The surface covered by this antibody Fv lay on small ribosomal subunit protein uS11 from Acinetobacter baumannii. Strands of the target presented Ile30, Thr32, Thr34 and Trp43, loops supplied Ala40 and the stretch from Gly47 to Gly50, and helices added Lys56, Ala72, Asp75 and Tyr76.

Target sequence: MAKDTRTRKKVTRTVSEGVAHIHASFNNTIVTITDRQGNALAWATSGGQGFRGSRKSTPFAAQVAAEVAGKAALDYGLKNLDVLVKGPGPGRESAVRALGAVGYKINSITDVTPIPHNGCRPPKKRRV

Starting design: VH: QVQLQESGPGLVKPSQTLSLTCSFSGFPDDDDDLFFGWIRQPSGKGLEWLAYILSNGITSYNPSLKSRLTISKDTSKNQVSLKITSVTAADTAVYFCARLVTPGFDYWGQGTLVTVSS VL: DIQMTQSTSSLSASVGDRVTITCRASQRISSLLAWYQQKPGKAVKLLIYYASRLQSGVPSRFSGSGSGTDYTLTISSLQQEDFATYFCQQSYRSPYTFGQGTKLEIK

Co-folded model of the target and the binder:
Amino acid sequence: MAKDTRTRKKVTRTVSEGVAHIHASFNNTIVTITDRQGNALAWATSGGQGFRGSRKSTPFAAQVAAEVAGKAALDYGLKNLDVLVKGPGPGRESAVRALGAVGYKINSITDVTPIPHNGCRPPKKRRV
Amino acid sequence: QVQLQESGPGLVKPSQTLSLTCSFSGFPDDDDDLFFGWIRQPSGKGLEWLAYILSNGITSYNPSLKSRLTISKDTSKNQVSLKITSVTAADTAVYFCARLVTPGFDYWGQGTLVTVSS
Amino acid sequence: DIQMTQSTSSLSASVGDRVTITCRASQRISSLLAWYQQKPGKAVKLLIYYASRLQSGVPSRFSGSGSGTDYTLTISSLQQEDFATYFCQQSYRSPYTFGQGTKLEIK
């Protein structure tokens, strides 16, 4: 009699519509891909790909981060992305283009960078 | 210097809520680039990932603990917190907080032991 | 869930030996794999990320390789401080999962 109780693989979620959250700071680019409810599916950063110092903040490093996150999210069946972009960093356009090159249809691109409160004096830059 | 320091109750009774706090400091990265997770290790057993929280508030939870987990981050206090509701003896473990970097956790706290016992 | 299997739970070796520890994923993980070192009383230490990239501050005797489902950690010449437990971990898909660990003991 068979007594091999093989654990069934968990059923993979299928998500056709998603949101790409691109945070392009001066120091790093973070690409997060979620479903429409905000649950994380995949993400990557340029720092997490081994880029360091000034290379971490390049358009190429941002491209690599977007490729890694985008490819990982494909396994969920994802086809369409709404893109939310935050921050002024140099990787903004490169990350969006990379998601298109991976194969996603980009439905929209929205800049969600916060606007500083009026009248606030910028803090002095700090060095370690 | 970079520091991650877990703090917890040590002993928790079954059916209560376990609350853990991780204090972080000294990371050279901007707050917007700091992601954290919680991992636990029962005595003599392997590591089990529990949750992570990204700088934009996006979270992920291990579904094996279902809806019992809540992770949060208080940037003003430099703290990451984890709550586990309805604890049982199976939740007895050393709990680690760690900084999350794809593809892994590059800095870990020393861990804090939590025992669930009557 | 992606299951990570370290087929060897314990290894005995001597200082100077070359050691290879294996890790198998239940599906392709696109090299989103990390290796960790755990010693009693010490914080867990990241050794290798992205399957083959050496973390800053980790000695070059550590190396990682593999792709698809099969990954290895190699220590080219064991030192006294390398006796520890080693874990692999995938970050390709939530939930993140770890191998069971391989304890490396002095012979």
């Amino acid at each position: 009699m068979a007594k091999d109780t093989r654990t069934r693989k968990k059923v993979t979620r299928t998500v056709s519509e998603g949101v790409a959250h691109i945070h392009a700071s001066f120091n790093n680019t973070i690409v997060t891909i979620t479903d429409r409810q905000g649950n994380a599916l995949a993400w990557a950063t340029s720092g997490g790909q081994g880029f360091r110092g000034s290379r971490k903040s390049t358009p190429f490093a941002a491209q690599v981060a977007a490729e890694v996150a985008g490819k990982a999210a494909l396994d969920y069946g994802l086809k369409n992305l709404d893109v939310l972009v935050k921050g002024p960093g140099p990787g903004r356009e490169s990350a969006v283009r990379a998601l298109g090159a991976v194969g996603y249809k980009i439905n929209s691109i929205t800049d969600v960078t916060p606007i500083p409160h009026n009248g606030c004096r910028p803090p002095k830059k700090r060095r370690v | 210097q970079v520091q991650l320091q877990e703090s917890g109750p040590g002993l928790v009774k079954p059916s209560q809520t376990l609350s853990l706090t991780c204090s972080f400091s000294g990371f050279p990265d901007d707050d917007d680039d700091l992601f954290f997770g919680w991992i636990r290790q029962p005595s003599g057993k392997g590591l089990e990932w529990l949750a992570y929280i990204l700088s934009n508030g996006i979270t992920s939870y291990n579904p094996s603990l279902k809806s019992r987990l809540t992770i949060s981050k208080d940037t003003s206090k430099n703290q990451v917190s984890l709550k586990i509701t309805s604890v049982t003896a199976a939740d007895t473990a050393v709990y680690f907080c760690a900084r999350l970097v794809t593809p892994g956790f590059d800095y870990w706290g020393q861990g804090t032991l939590v025992t669930v016992s009557s | 869930d992606i299951q990570m299997t370290q087929s060897t739970s314990s290894l005995s070796a001597s200082v100077g030996d070359r050691v290879t520890i294996t890790c198998r994923a239940s599906q392709r993980i696109s090299s989103l794999l990390a290796w960790y070192q755990q010693k009693p009383g010490k914080a867990v230490k990241l050794l290798i990320y992205y399957a083959s990239r050496l973390q800053s501050g980790v000695p070059s005797r550590f190396s990682g390789s593999g792709s698809g489902t099969d990954y290895t950690l190699t220590i080219s010449s064991l030192q006294q401080e390398d006796f520890a437990t080693y874990f692999c971990q995938q970050s390709y898909r939530s939930p993140y999962t770890f191998g069971q660990g391989t304890k490396l003991e002095i012979k």

Binder residues are marked VH or VL, and numbering runs sequentially along each chain, following no antibody scheme. All structures and outcomes were computed rather than measured, with each effect judged by comparing predicted interfaces.

## Trial 1: VH 35, 101 and 103

Changing VH Phe35 to Asn, VH Val101 to Leu and VH Pro103 to Ser was expected to leave binding about as it was. VH Phe35 had rested against target Ile30, Trp43 and Thr45, whereas the smaller Asn reached only Trp43. The other two positions had little contact before or after. The binder shifted and met target Lys125 and Arg126, perhaps offsetting its losses. The starting design remained the running best.

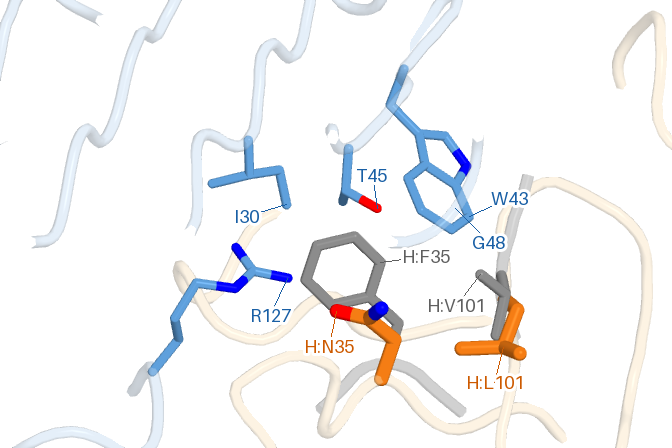
VH Phe35 to Asn and VH Val101 to Leu, with old side chains gray, new ones orange, and target residues including Ile30, Trp43 and Thr45 blue. Each close-up shows one of several predicted models, with close polar atoms joined by dashes; some don't hold up in repeat predictions, and the text doesn't count them.

## Trial 2: VH 100, VL 49 and 53

After VH Leu100 to Ile, VL Tyr49 to Gln and VL Arg53 to Leu, the binder was predicted to hold the target more loosely than the running best did. VH Ile100 still met target Trp43, but VL 49 lost its contact with target Gly50. VL Leu53, with no side-chain donor, could not replace the arginine's hydrogen bond to the backbone of target Gln49. Releasing this loop may explain the setback, and the changes were dropped.

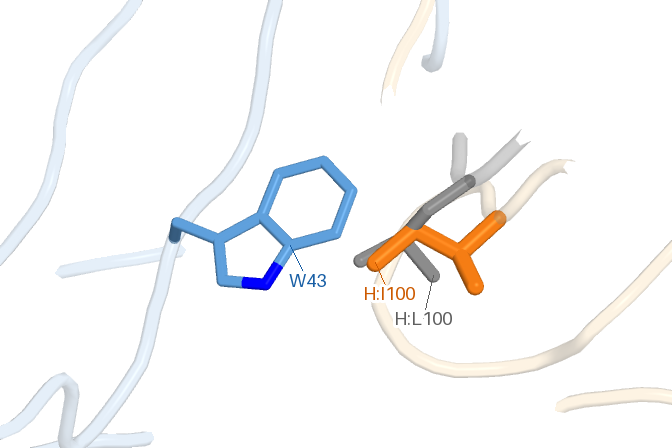
VH Leu100 to Ile beside target Trp43.

## Trial 3: VH 33, 52 and 59

In the prediction, VH Asp33 to Thr, VH Tyr52 to Ile and VH Thr59 to Ile seemed unfavorable to binding. VH Tyr52 had touched target Ala40 and hydrogen-bonded to target Trp43, while Ile kept only a nonpolar contact with the tryptophan. VH 33 moved from target Asn28 to Ile30, and VH Ile59 gained a backbone bond with target Ala40. The binder also shifted, drawing VH Phe35 off target Trp43, so poorer coverage of that ring was a plausible cause. Nothing was kept.

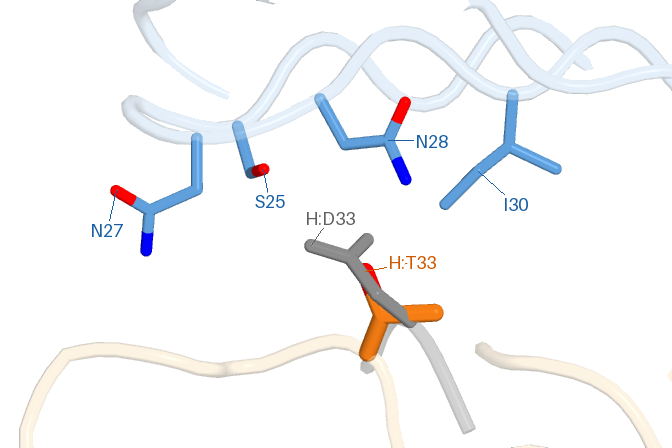
VH Asp33 to Thr near target Ser25, Asn27, Asn28 and Ile30.

## Trial 4: VH 30 and 32

For VH Asp30 to Leu and VH Asp32 to Gln, predicted binding was essentially unchanged from the running best. The first change gave up a hydrogen bond to target Asn27, and the second a contact with target His23. As the binder resettled, VH Asp31 reached target Asn27 instead, suggesting that this acidic loop could trade one contact for another. The starting design stayed.

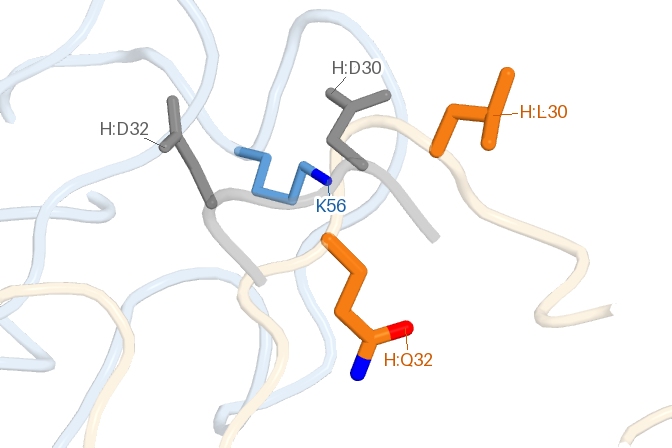
VH Asp30 to Leu and VH Asp32 to Gln near target Lys56, with the old binder overlaid on the new pose.

## Trial 5: VH 35, VL 32 and 94

Together, VH Phe35 to Asn, VL Leu32 to Gln and VL Ser94 to Asn were expected to improve binding. VL Ser94 had only grazed target Tyr76. Asn bonded to that residue through its backbone, while its longer amide side chain reached the backbone of target Ala40. The other two changes reduced direct contact, at target Ile30, Thr45 and Val68. The new hydrogen bonds offered one explanation, though no change was tested alone. All three entered the running best.

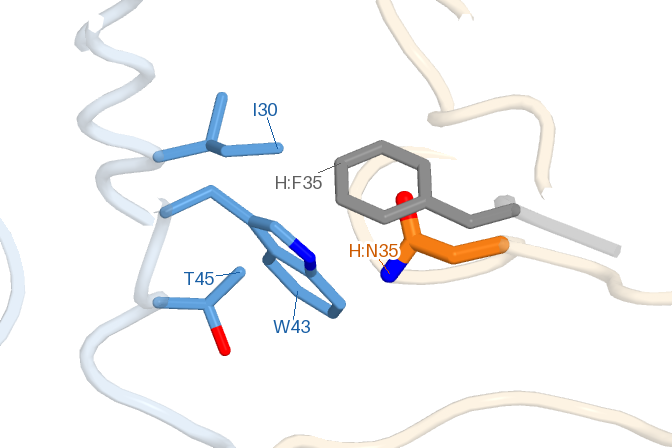
VH Phe35 to Asn beside target Ile30, Trp43 and Thr45.

## Trial 6: VH 101 and VL 29

After VH Val101 to Leu and VL Ile29 to Val, the modelled binder held on more tightly than the running best. The longer Leu settled against target Gly48, which Val had scarcely reached. Glycine leaves its backbone exposed, so a side chain with enough reach can lie close against it. VL 29 made no lasting target contact in either form, but an indirect effect remained possible, especially as VH Leu101 had brought no gain within the first trial's combination. Both changes were carried forward.

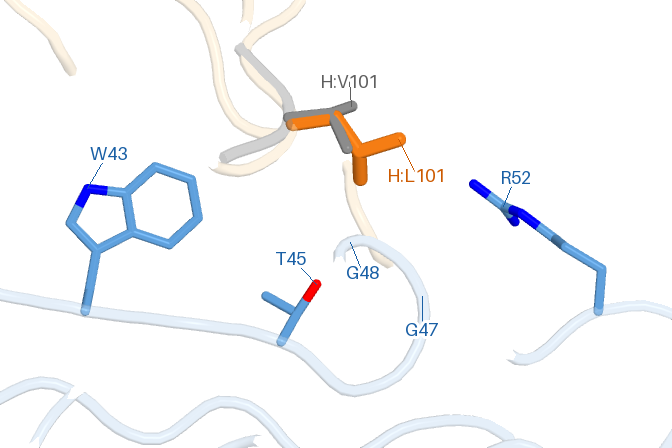
VH Val101 to Leu near target Trp43, Gly47 and Gly48.

## Trial 7: VH 100, VL 93 and 96

Placed in the running best, VH Leu100 to Val, VL Arg93 to Asn and VL Tyr96 to Val appeared to harm predicted binding. VH Val100 still touched target Trp43, but VL Val96 lacked the length and hydroxyl that had let tyrosine hydrogen-bond to it. VL Asn93 only brushed the helix where Arg had bonded to the backbone of target Asp75 and leaned on Tyr76. Either loss could have mattered, and the set was discarded.

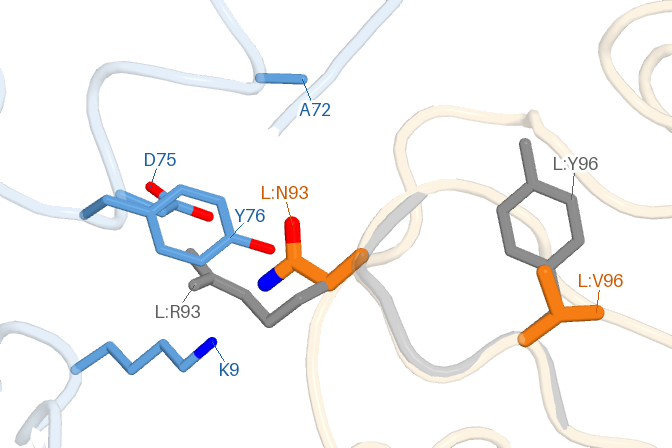
VL Arg93 to Asn and VL Tyr96 to Val with target Ala72, Asp75 and Tyr76, the old binder overlaid on the new pose.

## Trial 8: VH 33, 58 and 101

For VH Asp33 to His, VH Ile58 to Gln and VH Leu101 to Tyr, the computed verdict was weaker binding. VH Ile58 had fitted among target His21, Thr32, Thr34 and Ala40, and the polar, flexible Gln retained only Thr32. VH His33 kept a hydrogen bond to target Asn28 but lost the one to Thr45. VH Tyr101 gained a bond to the backbone of target Gly47, apparently too little to compensate. The running best stood.

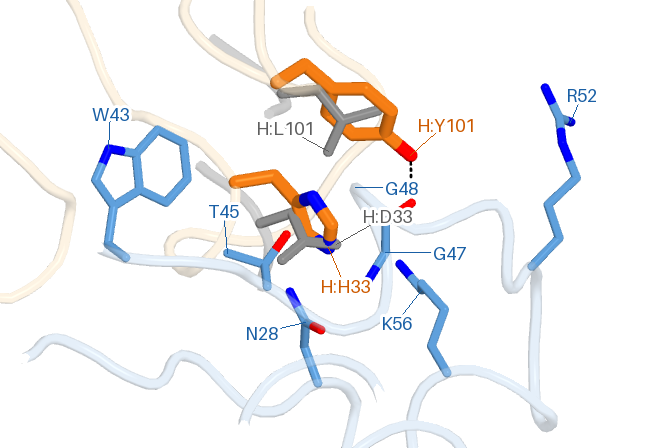
VH Asp33 to His and VH Leu101 to Tyr near target Asn28, Thr45, Gly47 and Gly48.

## Trial 9: VL 93 and 96

Changing VL Arg93 to Val and VL Tyr96 to Ile was expected to weaken binding greatly. Hydrogen bonds to target Trp43 and the Asp75 backbone disappeared again, and VL Val93 merely skimmed target Tyr76. The binder shifted, and VH Asp33 lost its bonds to target Asn28 and Thr45. This suggested that the VL loop helped position the whole Fv. Neither change was kept.

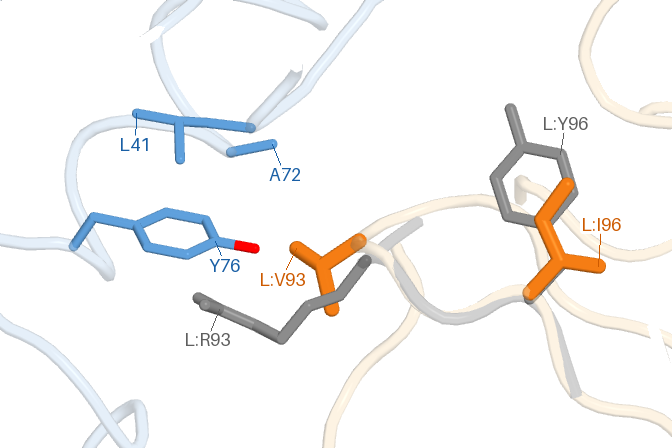
VL Arg93 to Val and VL Tyr96 to Ile with target Leu41, Ala72 and Tyr76, the old binder overlaid on the new pose.

## Trial 10: VH 35 and 100, VL 94

After VH Asn35 to Ser, VH Leu100 to Thr and VL Asn94 to Ser, the predicted grip was looser than that of the running best. VH Ser35 fell short of target Trp43, and VH Thr100, though still in contact, offered that ring less nonpolar surface. VL Ser94 lost the bonds to target Ala40 and Tyr76 as the binder moved. Shortening three side chains at once probably loosened the fit, and all three changes were dropped.

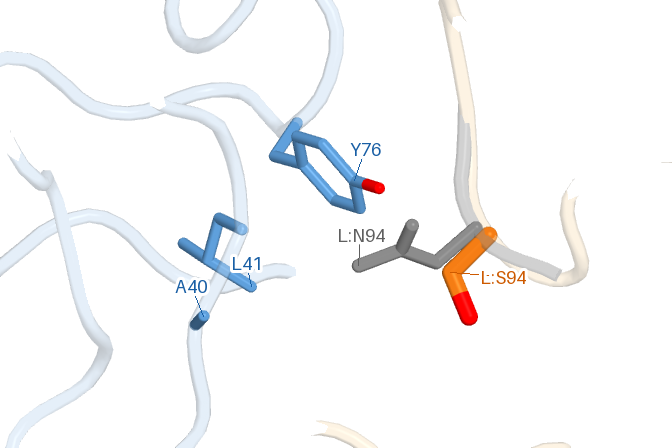
VL Asn94 to Ser beside target Ala40, Leu41 and Tyr76.

## Trial 11: VH 33 and 101, VL 93

As modelled, VH Asp33 to Leu, VH Leu101 to Phe and VL Arg93 to Ile seemed slightly favorable to binding. VH Leu33 exchanged hydrogen bonds for close contact with target Asn28, Thr29 and Ile30. VH Phe101 lay against target Gly47 instead of Gly48, and VL Ile93 kept contact with target Tyr76 while giving up the bond to Asp75. Nearby, VH Asp30 gained a salt bridge to target Lys56. These gains may have narrowly outweighed the lost bonds, and the design became the running best.

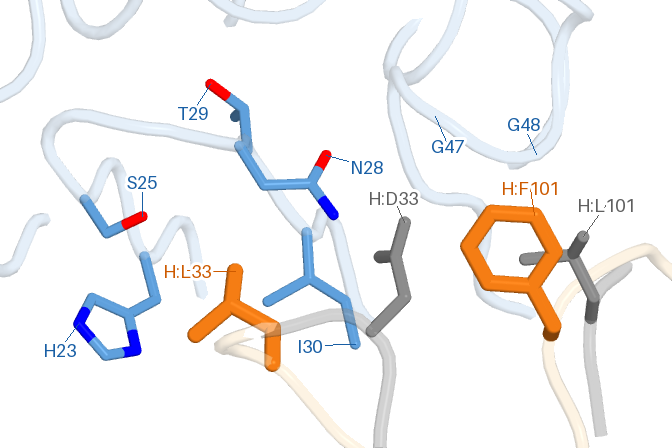
VH Asp33 to Leu and VH Leu101 to Phe near target Asn28, Thr29, Ile30 and Gly47.

## Trial 12: VH 36 and VL 94

For VH Phe36 to Leu and VL Asn94 to Val, predicted binding fell far below the running best. VL Val94 preserved the backbone bond to target Tyr76 but had no amide to offer target Ala40. VH 36 made no stable target contact either way, although a smaller residue could have disturbed its loop, where VH Asp30 and VH Asp32 lost bonds to target Lys56 and Ser25. The direct contacts did not explain so large a drop. Both changes were rejected.

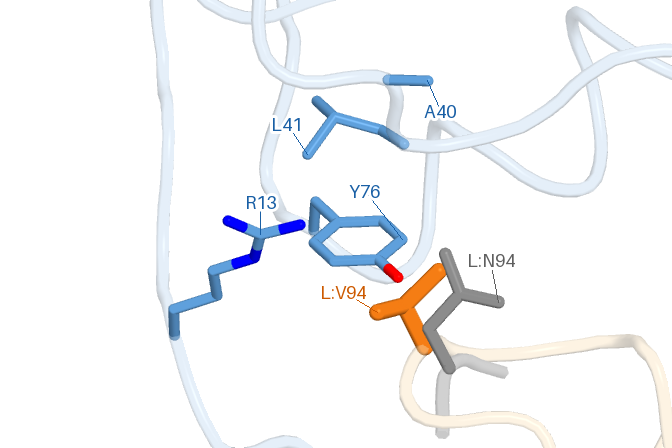
VL Asn94 to Val near target Ala40, Leu41 and Tyr76.

## Trial 13: VH 33 and VL 94

Returning VH Leu33 to Asp and VL Asn94 to Ser was expected to leave binding much the same. VH Asp33 replaced nonpolar contacts with a hydrogen bond to target Asn28 and a salt bridge to target Lys56. VL Ser94 kept the backbone bond to target Tyr76 but lost the one to Ala40. Either that bond was dispensable here or the effects cancelled. The running best retained VH Leu33 and VL Asn94.

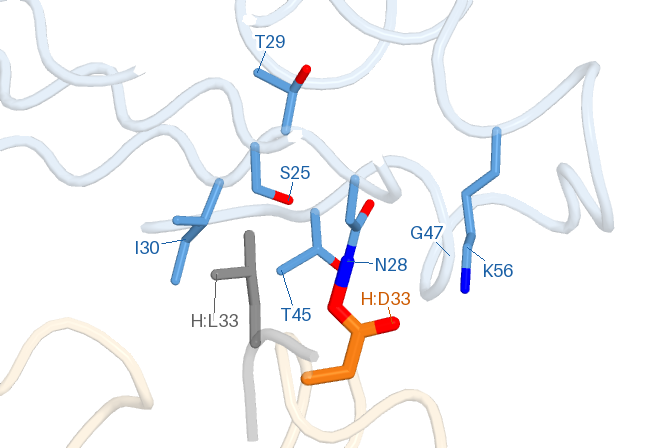
VH Leu33 to Asp near target Asn28, Ile30 and Lys56.

## Trial 14: VH 33 and 55, VL 53

After VH Leu33 to Ser, VH Ser55 to Leu and VL Arg53 to Pro, the binder was computed to hold on more loosely than the running best. VH Leu55 gained contact with target Ile30, but the small VH Ser33 lost touch with target Asn28 through Ile30. VL Pro53 could not donate a hydrogen bond to the backbone of target Gln49. The binder shifted, possibly because it had lost two footholds, and the changes were set aside.

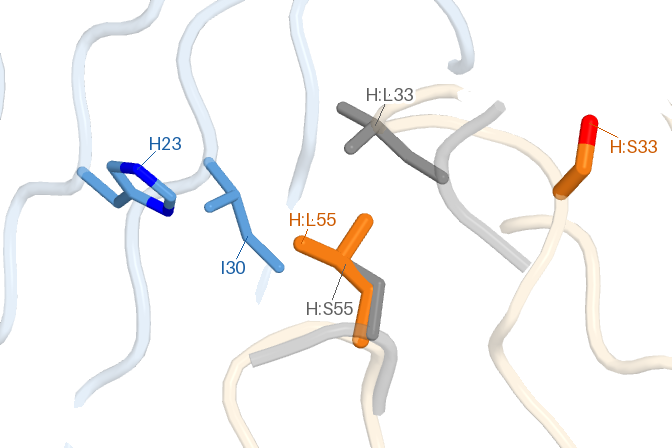
VH Leu33 to Ser and VH Ser55 to Leu near target His23 and Ile30, with the old binder overlaid on the new pose.

## Trial 15: VH 58 and 60, VL 93

The combination of VH Ile58 to Ser, VH Ser60 to Gln and VL Ile93 to Arg seemed unfavorable to predicted binding. VH Gln60 bonded to the backbone of target Ala40, and VL Arg93 formed a salt bridge with target Asp75. However, VH Ser58 only grazed the patch around target Thr32 and Thr34 that Ile had filled, and VL Tyr50 let go of target Gln49. New polar contacts, which must compete with water, apparently could not repay those losses. Nothing was carried forward.

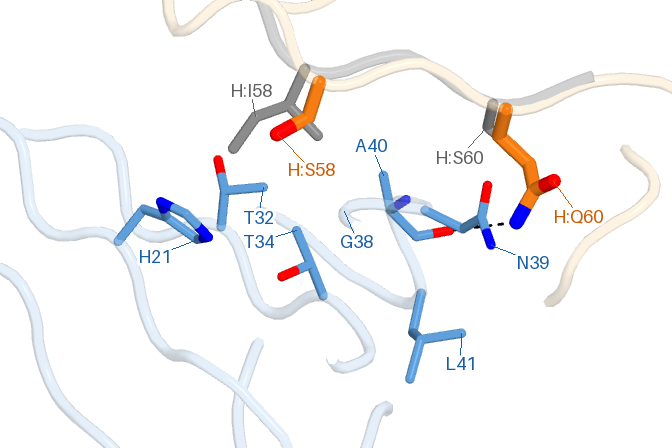
VH Ile58 to Ser and VH Ser60 to Gln near target His21, Thr32, Thr34 and Ala40.

## Trial 16: VH 101, VL 93 and 96

For VH Phe101 to Asn, VL Ile93 to Leu and VL Tyr96 to Met, the prediction was much weaker binding. VH Asn101 traded the ring's contact with target Gly47 for a hydrogen bond to target Thr45, while VL Leu93 still rested on target Tyr76. VL Met96 lost the bond to target Trp43, a likely contributor given trials 7 and 9. The running best was unchanged.

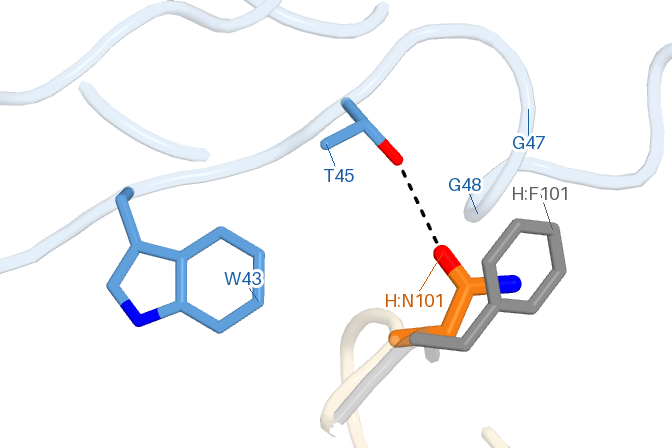
VH Phe101 to Asn near target Trp43, Thr45, Gly47 and Gly48.

## The resulting design

The overall best came from trial 11 and was predicted to bind far better than the start. It carried VH Asp33 to Leu, VH Phe35 to Asn, VH Val101 to Phe, VL Ile29 to Val, VL Leu32 to Gln, VL Arg93 to Ile and VL Ser94 to Asn.

Final design: VH: QVQLQESGPGLVKPSQTLSLTCSFSGFPDDDDLLNFGWIRQPSGKGLEWLAYILSNGITSYNPSLKSRLTISKDTSKNQVSLKITSVTAADTAVYFCARLFTPGFDYWGQGTLVTVSS VL: DIQMTQSTSSLSASVGDRVTITCRASQRVSSQLAWYQQKPGKAVKLLIYYASRLQSGVPSRFSGSGSGTDYTLTISSLQQEDFATYFCQQSYINPYTFGQGTKLEIK

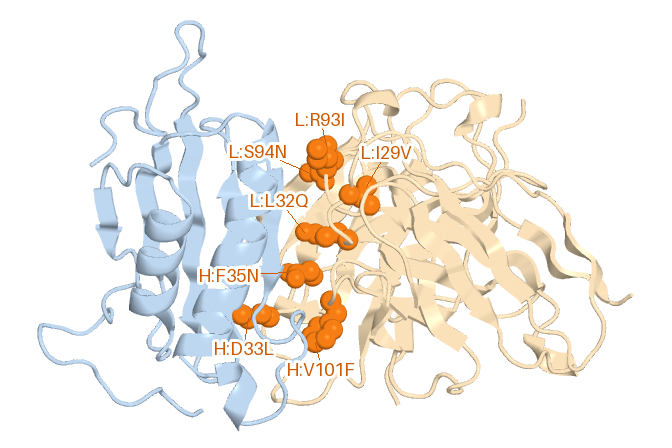
The whole final complex, with the target pale blue, the binder pale orange and side chains that differ from the start as orange spheres.

## What the predictions favored

The predictions favored surrounding target Trp43 with VH Tyr52, VH Leu54 and VH Leu100, while VL Tyr96 hydrogen-bonded to it. They preferred branched, nonpolar Ile at VH 58 for the patch around target Thr32, and Leu or Phe at VH 101 against the target's glycine-rich loop, with VL Arg53 bonding to that loop's backbone. At target Asp75 and Tyr76, the favored arrangement combined VL Tyr92, Ile or Arg at VL 93, and a small polar residue at VL 94. VH 33 accommodated either Leu or Asp, and VH 30 and 32 tolerated substitution.

Because changes always came in groups, these preferences remained inferences. The predictions argued most consistently against putting a nonaromatic residue at VL 96, making VH 58 polar, swapping VH Leu100 for a beta-branched residue, or removing the hydrogen-bond donor at VL 53.